# Reshaping a minibinder for a DUF4174 protein

The target is a DUF4174 domain-containing protein from Rhodobacterales.

Target sequence: MKSFLTLALAALLPCAVWATDTAVQTPADPMAEAAVEDASDELLIVDAADVVPDDMLWDKRLLVIFANTPNDPMFRQQISLLETRAEDLHERDVVVALDTDPATMSALRTRLRPRGFMLAIIGKDGEIKHRKPSPWDTREILQAIDKFPLRRQEMLDRRPAGR

Starting binder: PPLSKEELKKLIKRKIMNAVHEELKGIAADIRAESGDNSPETVDLLDMTIAAIDLAVTKALDAYFAQ

Predicted starting complex, target first:
């Protein structure tokens, strides 16, 4: 009883690409949206209680920050560190989810069970990749994300911005 | 209400990738049970397989919806 491998991995062809698109213009935007906020320069922050984790799967990475109050010094420090690299986090499809009130009993808090400050990274596959009990420098967070296999593949694909 | 093309693309991708991910976790468990292989190389191969499938599914859906 040996179920061998039928997983014929096809070769994937690659990636191949051929970008013969003629989209060589560099309009900042379709010119319309002078009033539209440029979100790539700011953190995409949500309340963790509003997150439906299954809706993020295979689309976004979650960087979840827990504290017992919004005045926690580690929480404030972590937010400050993240704000200096918001564009880099946005490039990696990161959503920052904040949970500073244990009483909300968010699904993320129930799953991760922090005891005070905690930073966690959940990959696009929904798996917990890192847990840290103290602030983590954003440069190191970016380096850790860049080691994820999905992230390595995204960088090799070289997809145009704006997806 | 009908889903937009972008909503439908995300839903289909999520369902395909969730199914692939669950199957590959089961394959990983079978390899560990049958051979005892827990090596980082085997884990990395399965993770790279998931990443390659994610790219292929994304490209196929993008091509289908591009018109």
């Amino acid at each position: 009883m040996k179920s061998f491998l039928t997983l014929a991995l096809a070769a994937l062809l690659p990636c191949a690409v051929w970008a013969t698109d003629t989209a060589v213009q560099t309009p900042a935007d379709p010119m319309a949206e002078a009033a539209v906020e440029d979100a790539s320069d700011e953190l995409l922050i949500v309340d963790a209680a509003d997150v439906v984790p299954d809706d993020m799967l295979w689309d976004k990475r979650l960087l979840v920050i827990f504290a017992n109050t919004p005045n926690d010094p580690m929480f404030r420090q972590q937010i400050s560190l993240l704000e200096t690299r918001a564009e880099d986090l946005h490039e990696r499809d990161v959503v920052v989810a904040l949970d500073t009130d244990p009483a909300t009993m968010s699904a993320l808090r129930t799953r991760l069970r922090p005891r005070g400050f905690m930073l966690a990274i959940i990959g696009k596959d929904g798996e917990i990749k890192h847990r840290k009990p103290s602030p983590w420098d954003t440069r190191e967070i970016l380096q850790a994300i860049d080691k994820f296999p999905l992230r390595r593949q995204e960088m090799l694909d070289r997809r145009p911005a704006g997806r | 209400p009908p889903l937009s093309k972008e909503e439908l693309k995300k839903l289909i991708k999520r369902k395909i990738m969730n199914a692939v991910h669950e199957e590959l976790k089961g394959i990983a468990a079978d390899i560990r049970a049958e051979s005892g292989d827990n090596s980082p190389e085997t884990v990395d191969l399965l993770d790279m397989t998931i990443a390659a499938i994610d790219l292929a599914v994304t490209k196929a859906l993008d091509a289908y919806f591009a018109q």

All the structures and changes in binding described here come from prediction, not experiment.

## M17→W, E23→R and V43→K

If M17→W, E23→R and V43→K are introduced into the binder, binding is predicted to improve. On helix 1, W17 rests against target W58, as methionine did. Neither of the other positions holds a lasting contact, before or after.

The binder shifts, and on helix 2 its D44 forms a salt bridge with target R152, while its M48 settles against P149 and R152. In exchange, binder K10 loses its salt bridge to target D59, and binder K13 and R14 lose hydrogen bonds to the target's backbone. No single substitution can take the credit, and all three carry forward into the parent, the best design so far.

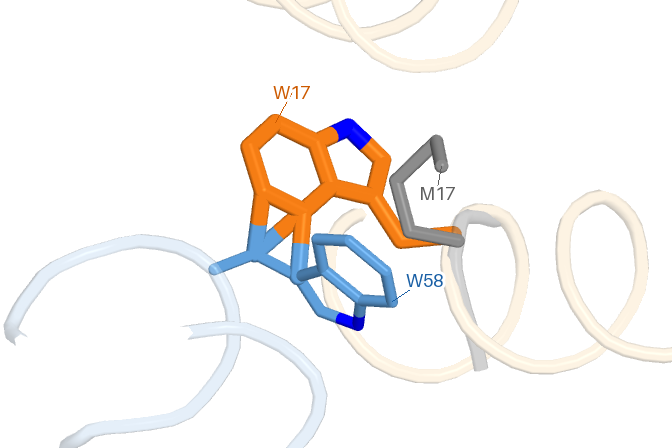
M17→W beside target W58, with the old side chain in gray, the new one in orange and the target in blue. In every panel, a dashed line is a polar contact in that particular model; the text goes by what most predictions agree on, which may be fewer bonds.

## E22→D and A51→G

Given E22→D and A51→G, the binder is expected to bind worse than the parent. Shortening residue 22 removes a close approach to the like-charged target E127, which ought to be harmless. But A51 sits against target P149, and glycine only grazes P149, L150 and Q153. Losing that methyl group, along with alanine's preference for helices, may explain the decline.

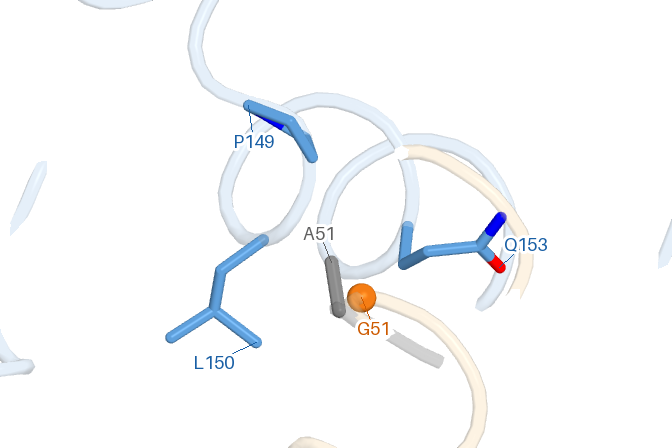
A51→G with target P149, L150 and Q153, the old binder overlaid on the new pose.

## K10→P and M48→F

The variant with K10→P and M48→F is predicted to bind far less strongly than the parent. Position 10 has no stable contact with either side chain, but proline could disrupt helix 1. F48 keeps methionine's contacts with target R152 and Q153 and adds a backbone hydrogen bond to Q153, yet loses P149. A rigid ring may fit here less well than a flexible chain, though either substitution could be responsible.

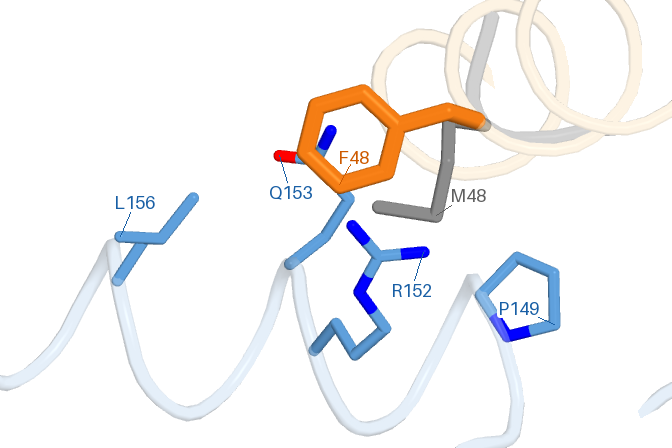
M48→F with target P149, R152, Q153 and L156, the old binder overlaid on the new pose.

## D44→Y, A51→Y and A52→Y

If D44→Y, A51→Y and A52→Y go into helix 2, predicted binding weakens sharply, and no reliable complex emerges. In the parent, D44 pairs with target R152, and the alanines lie against target P149 and Q153. The tyrosines remove that charge and probably crowd a close-fitting surface.

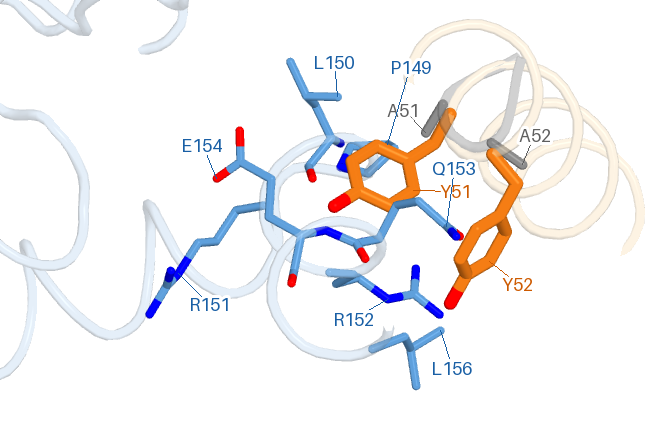
A51→Y and A52→Y overlaid on the parent's pose, beside the target stretch from P149 to L156.

## K10→Y and H21→V

With K10→Y and H21→V, the binder is expected to bind much worse, and its placement becomes uncertain. K10 has no lasting partner in the parent, whereas H21 lies against target W58 and D125. A short, nonpolar valine may be a poor replacement between a ring and an acid, but its effect is not isolated.

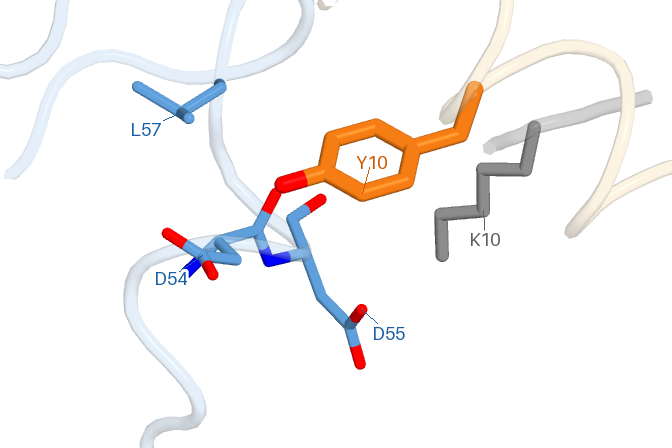
K10→Y overlaid on the parent's pose, near target D54, D55 and L57.

## K59→F

The K59→F variant is predicted to bind far more weakly than the parent, with no dependable pose. On helix 2, K59 both lies against target D157 and forms a salt bridge with it. Phenylalanine offers the acid no countercharge, so this lone substitution suggests that the pairing matters.

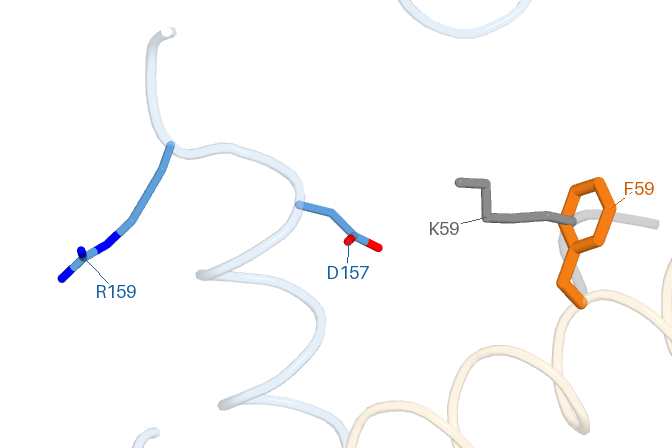
K59→F near target D157 and R159.

## P1→G

If P1→G is introduced, predicted binding stays about the same. The pose moves, but neither residue at this terminal loop position holds a contact with the target. The parent keeps its proline.

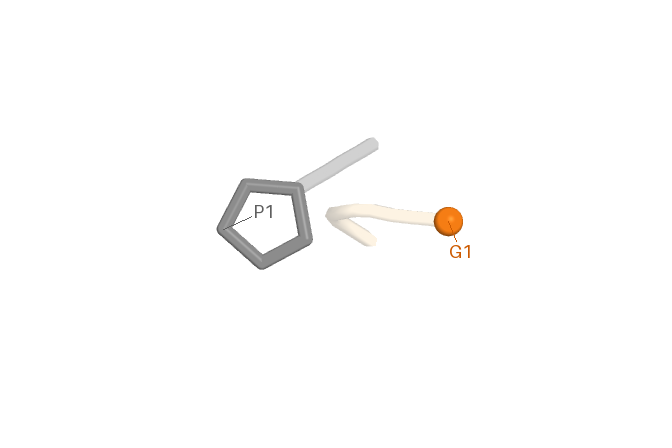
P1→G, the old binder overlaid on the new pose, with no target residue close enough to show.

## A52→I

Given A52→I, the binder is expected to bind far worse, and it cannot be placed with confidence. A52 sits against target Q153. Isoleucine is larger and branches right next to the backbone, so it may keep helix 2 from lying close to the target.

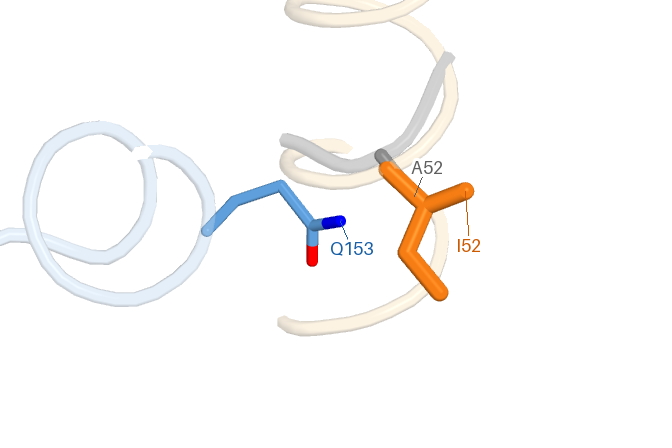
A52→I overlaid on the parent's pose, beside target Q153.

## L24→S and T58→I

The variant with L24→S and T58→I is predicted to bind far more strongly than the parent. T58 on helix 2 had no stable contact, but I58 reaches the target's W58. Binder M48 also gains a backbone hydrogen bond to target Q153.

Replacing threonine's hydroxyl with hydrocarbon suits a tryptophan neighbor and plausibly explains the gain. Position 24 holds no contact as leucine or serine, although an indirect contribution remains possible. Both substitutions join the parent.

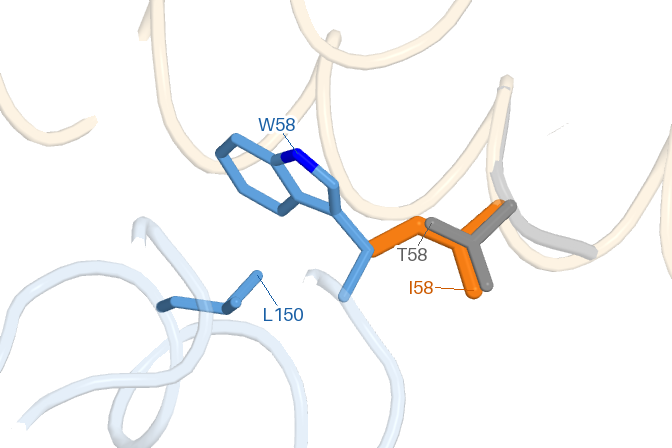
T58→I with target W58 and L150, the old binder overlaid on the new pose.

## A52→L

If A52→L is introduced, binding is predicted to weaken. Leucine still meets target Q153, but the binder shifts. Taken with the isoleucine result, this suggests that position 52 has little room beyond a methyl group.

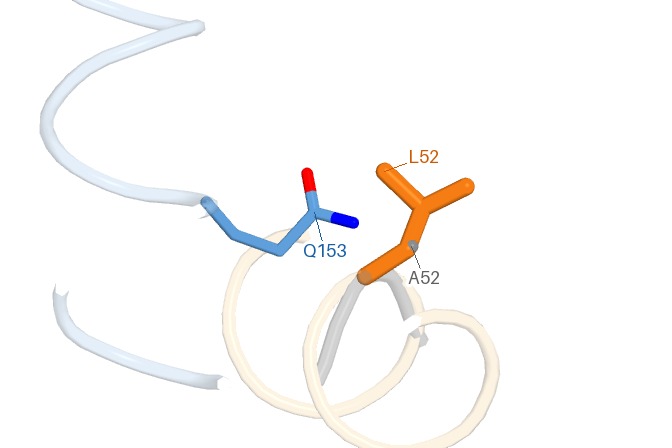
A52→L beside target Q153, the old binder overlaid on the new pose.

## K10→Y, D44→E and K59→I

With K10→Y, D44→E and K59→I, the binder is expected to bind much worse. It adopts a different pose, in which residue 10, previously just brushing target D55, lies against W58, K124, L150 and E154 and hydrogen-bonds to K124 and E154.

Meanwhile, the salt bridges from binder 44 to target R152 and from binder 59 to target D157 disappear, even though glutamate keeps the charge at 44. I59 merely grazes target L5. The tyrosine's new contacts apparently cannot make up for the lost arrangement.

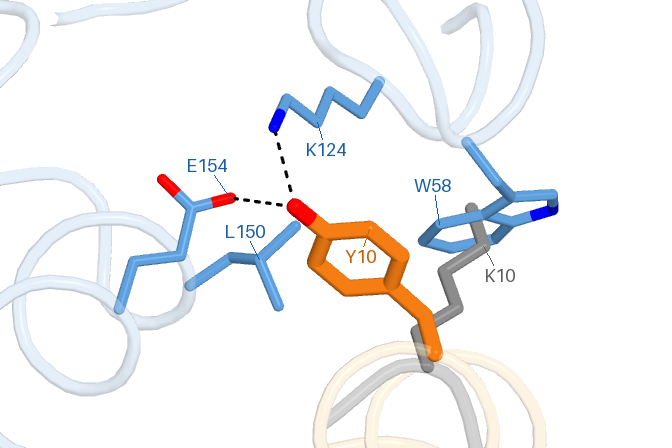
K10→Y with target W58, K124, L150 and E154, the old binder overlaid on the new pose.

## D44→W, D47→F and A51→I

The variant with D44→W, D47→F and A51→I is predicted to bind far less strongly, and yields no trustworthy pose. In the parent, D44 pairs with target R152, D47 touches P149, and A51 nestles against P149, L150 and Q153. Lost charge and added bulk are both plausible causes.

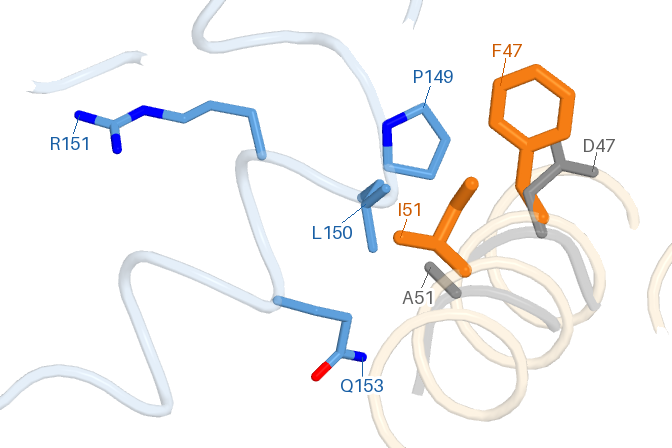
A51→I and D47→F overlaid on the parent's pose, near target P149, L150, R151 and Q153.

## W17→M

If W17→M restores the binder's original residue, predicted binding improves. Tryptophan touched target L57 and W58, while methionine touches only W58. However, binder K13 now lies against W58 and recovers its hydrogen bond to that residue's backbone, although binder R14 loses a salt bridge to target D54.

The slimmer side chain may let helix 1 sit better around W58. This also hints that the first variant's gain came from its other substitutions, though the background has since changed. M17 carries forward.

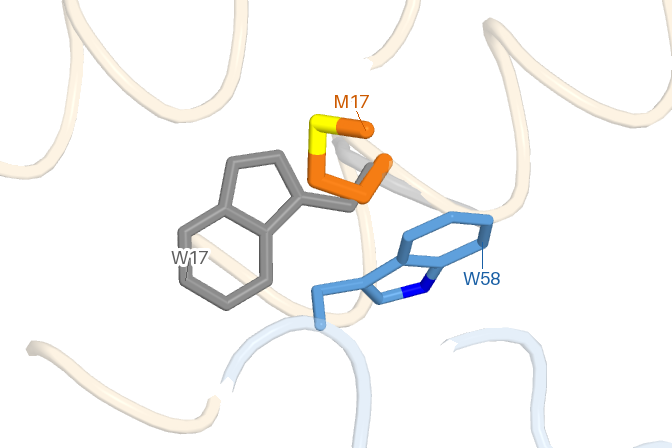
W17→M beside target W58, the old binder overlaid on the new pose.

## K10→L, K13→R and A51→V

Given K10→L, K13→R and A51→V, the binder is expected to bind far worse. L10 gives up lysine's contact with target D55. R13 keeps the hydrogen bond to the backbone of target W58 but no longer packs against that residue. V51 retains target P149 and loses L150 and Q153.

As the pose shifts, binder M48 also loses P149, R152 and its hydrogen bond to Q153. Valine may be levering helix 2 away, though the other substitutions could share the blame.

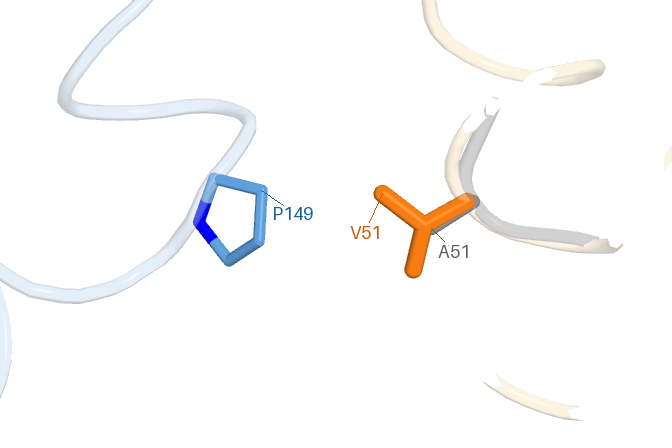
A51→V beside target P149, the old binder overlaid on the new pose.

## M17→F

The M17→F variant is predicted to bind less strongly than the parent. Phenylalanine still meets target W58, but the binder shifts. Its R14 regains the salt bridge to target D54, while its K13 loses both packing and hydrogen bonding with W58. Tryptophan made the same trade, suggesting that a ring here displaces a more useful interaction.

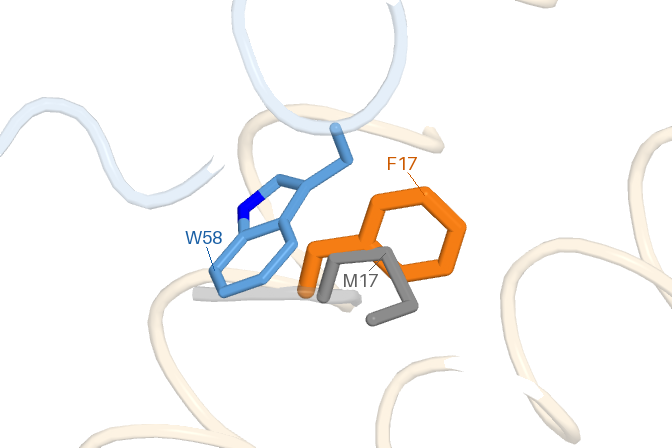
M17→F beside target W58, the old binder overlaid on the new pose.

## E7→D and L55→I

If E7→D and L55→I are introduced, binding is predicted to weaken. Position 7 has no lasting contact either way. I55 keeps leucine's contacts with target Q153, E154 and D157 and adds L150, but the pose shifts and binder K13 stops packing against target W58. The contacts do not clearly explain the result, though both new residues favor helices less than the old ones.

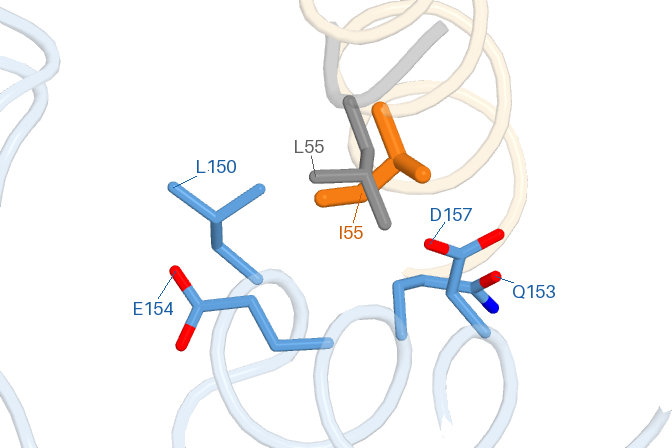
L55→I with target L150, Q153, E154 and D157.

## R14→E, D47→F and M48→N

With R14→E, D47→F and M48→N, the binder is expected to bind worse. E14 still lies against target D54 and L57, but now puts a negative charge beside that aspartate. F47 only skims target P149. N48 loses methionine's close fit against P149, R152 and Q153, along with the backbone hydrogen bond. Repulsion and looser packing may both contribute.

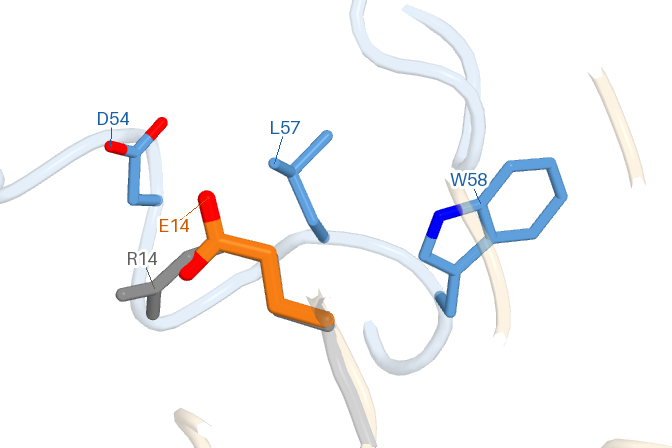
R14→E with target D54, L57 and W58, the old binder overlaid on the new pose.

## The resulting design

The best design is the W17→M variant, which differs from the start by E23→R, L24→S, V43→K and T58→I. It is predicted to bind far better than the starting binder, with a confidently modelled interface.

Final binder: PPLSKEELKKLIKRKIMNAVHERSKGIAADIRAESGDNSPETKDLLDMTIAAIDLAVIKALDAYFAQ

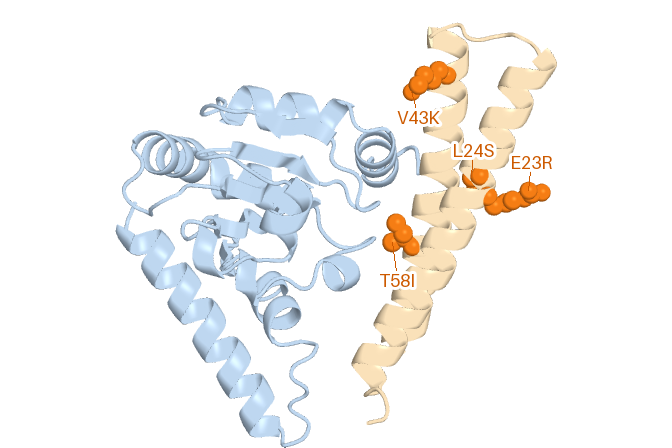
The final complex, with the target in pale blue, the binder in pale orange and side chains that differ from the start as orange spheres.

## What this target wants

The predictions favor a binder that surrounds target W58. Binder K13, M17, H21, D54 and I58 lie against it, with hydrogen bonds from K13 and N18. Flexible methionine is preferred to an aromatic ring at 17, and nonpolar isoleucine appears to suit 58.

Along the target helix from P149 to D157, they favor a close fit: alanine at binder 51 and 52, methionine at 48 and leucine at 55. The case for staying small is clearest at 52, which was changed alone.

Around these patches, the modelled interface pairs opposite charges: binder K59 with target D157, D44 with R152 and K25 with E127. Binder K10 and R14 lie beside target D55 and D54. The predictions argue against removing the charge at 59 and, less directly, against an acid at 14 or bulky replacements at 44, 47 and 51.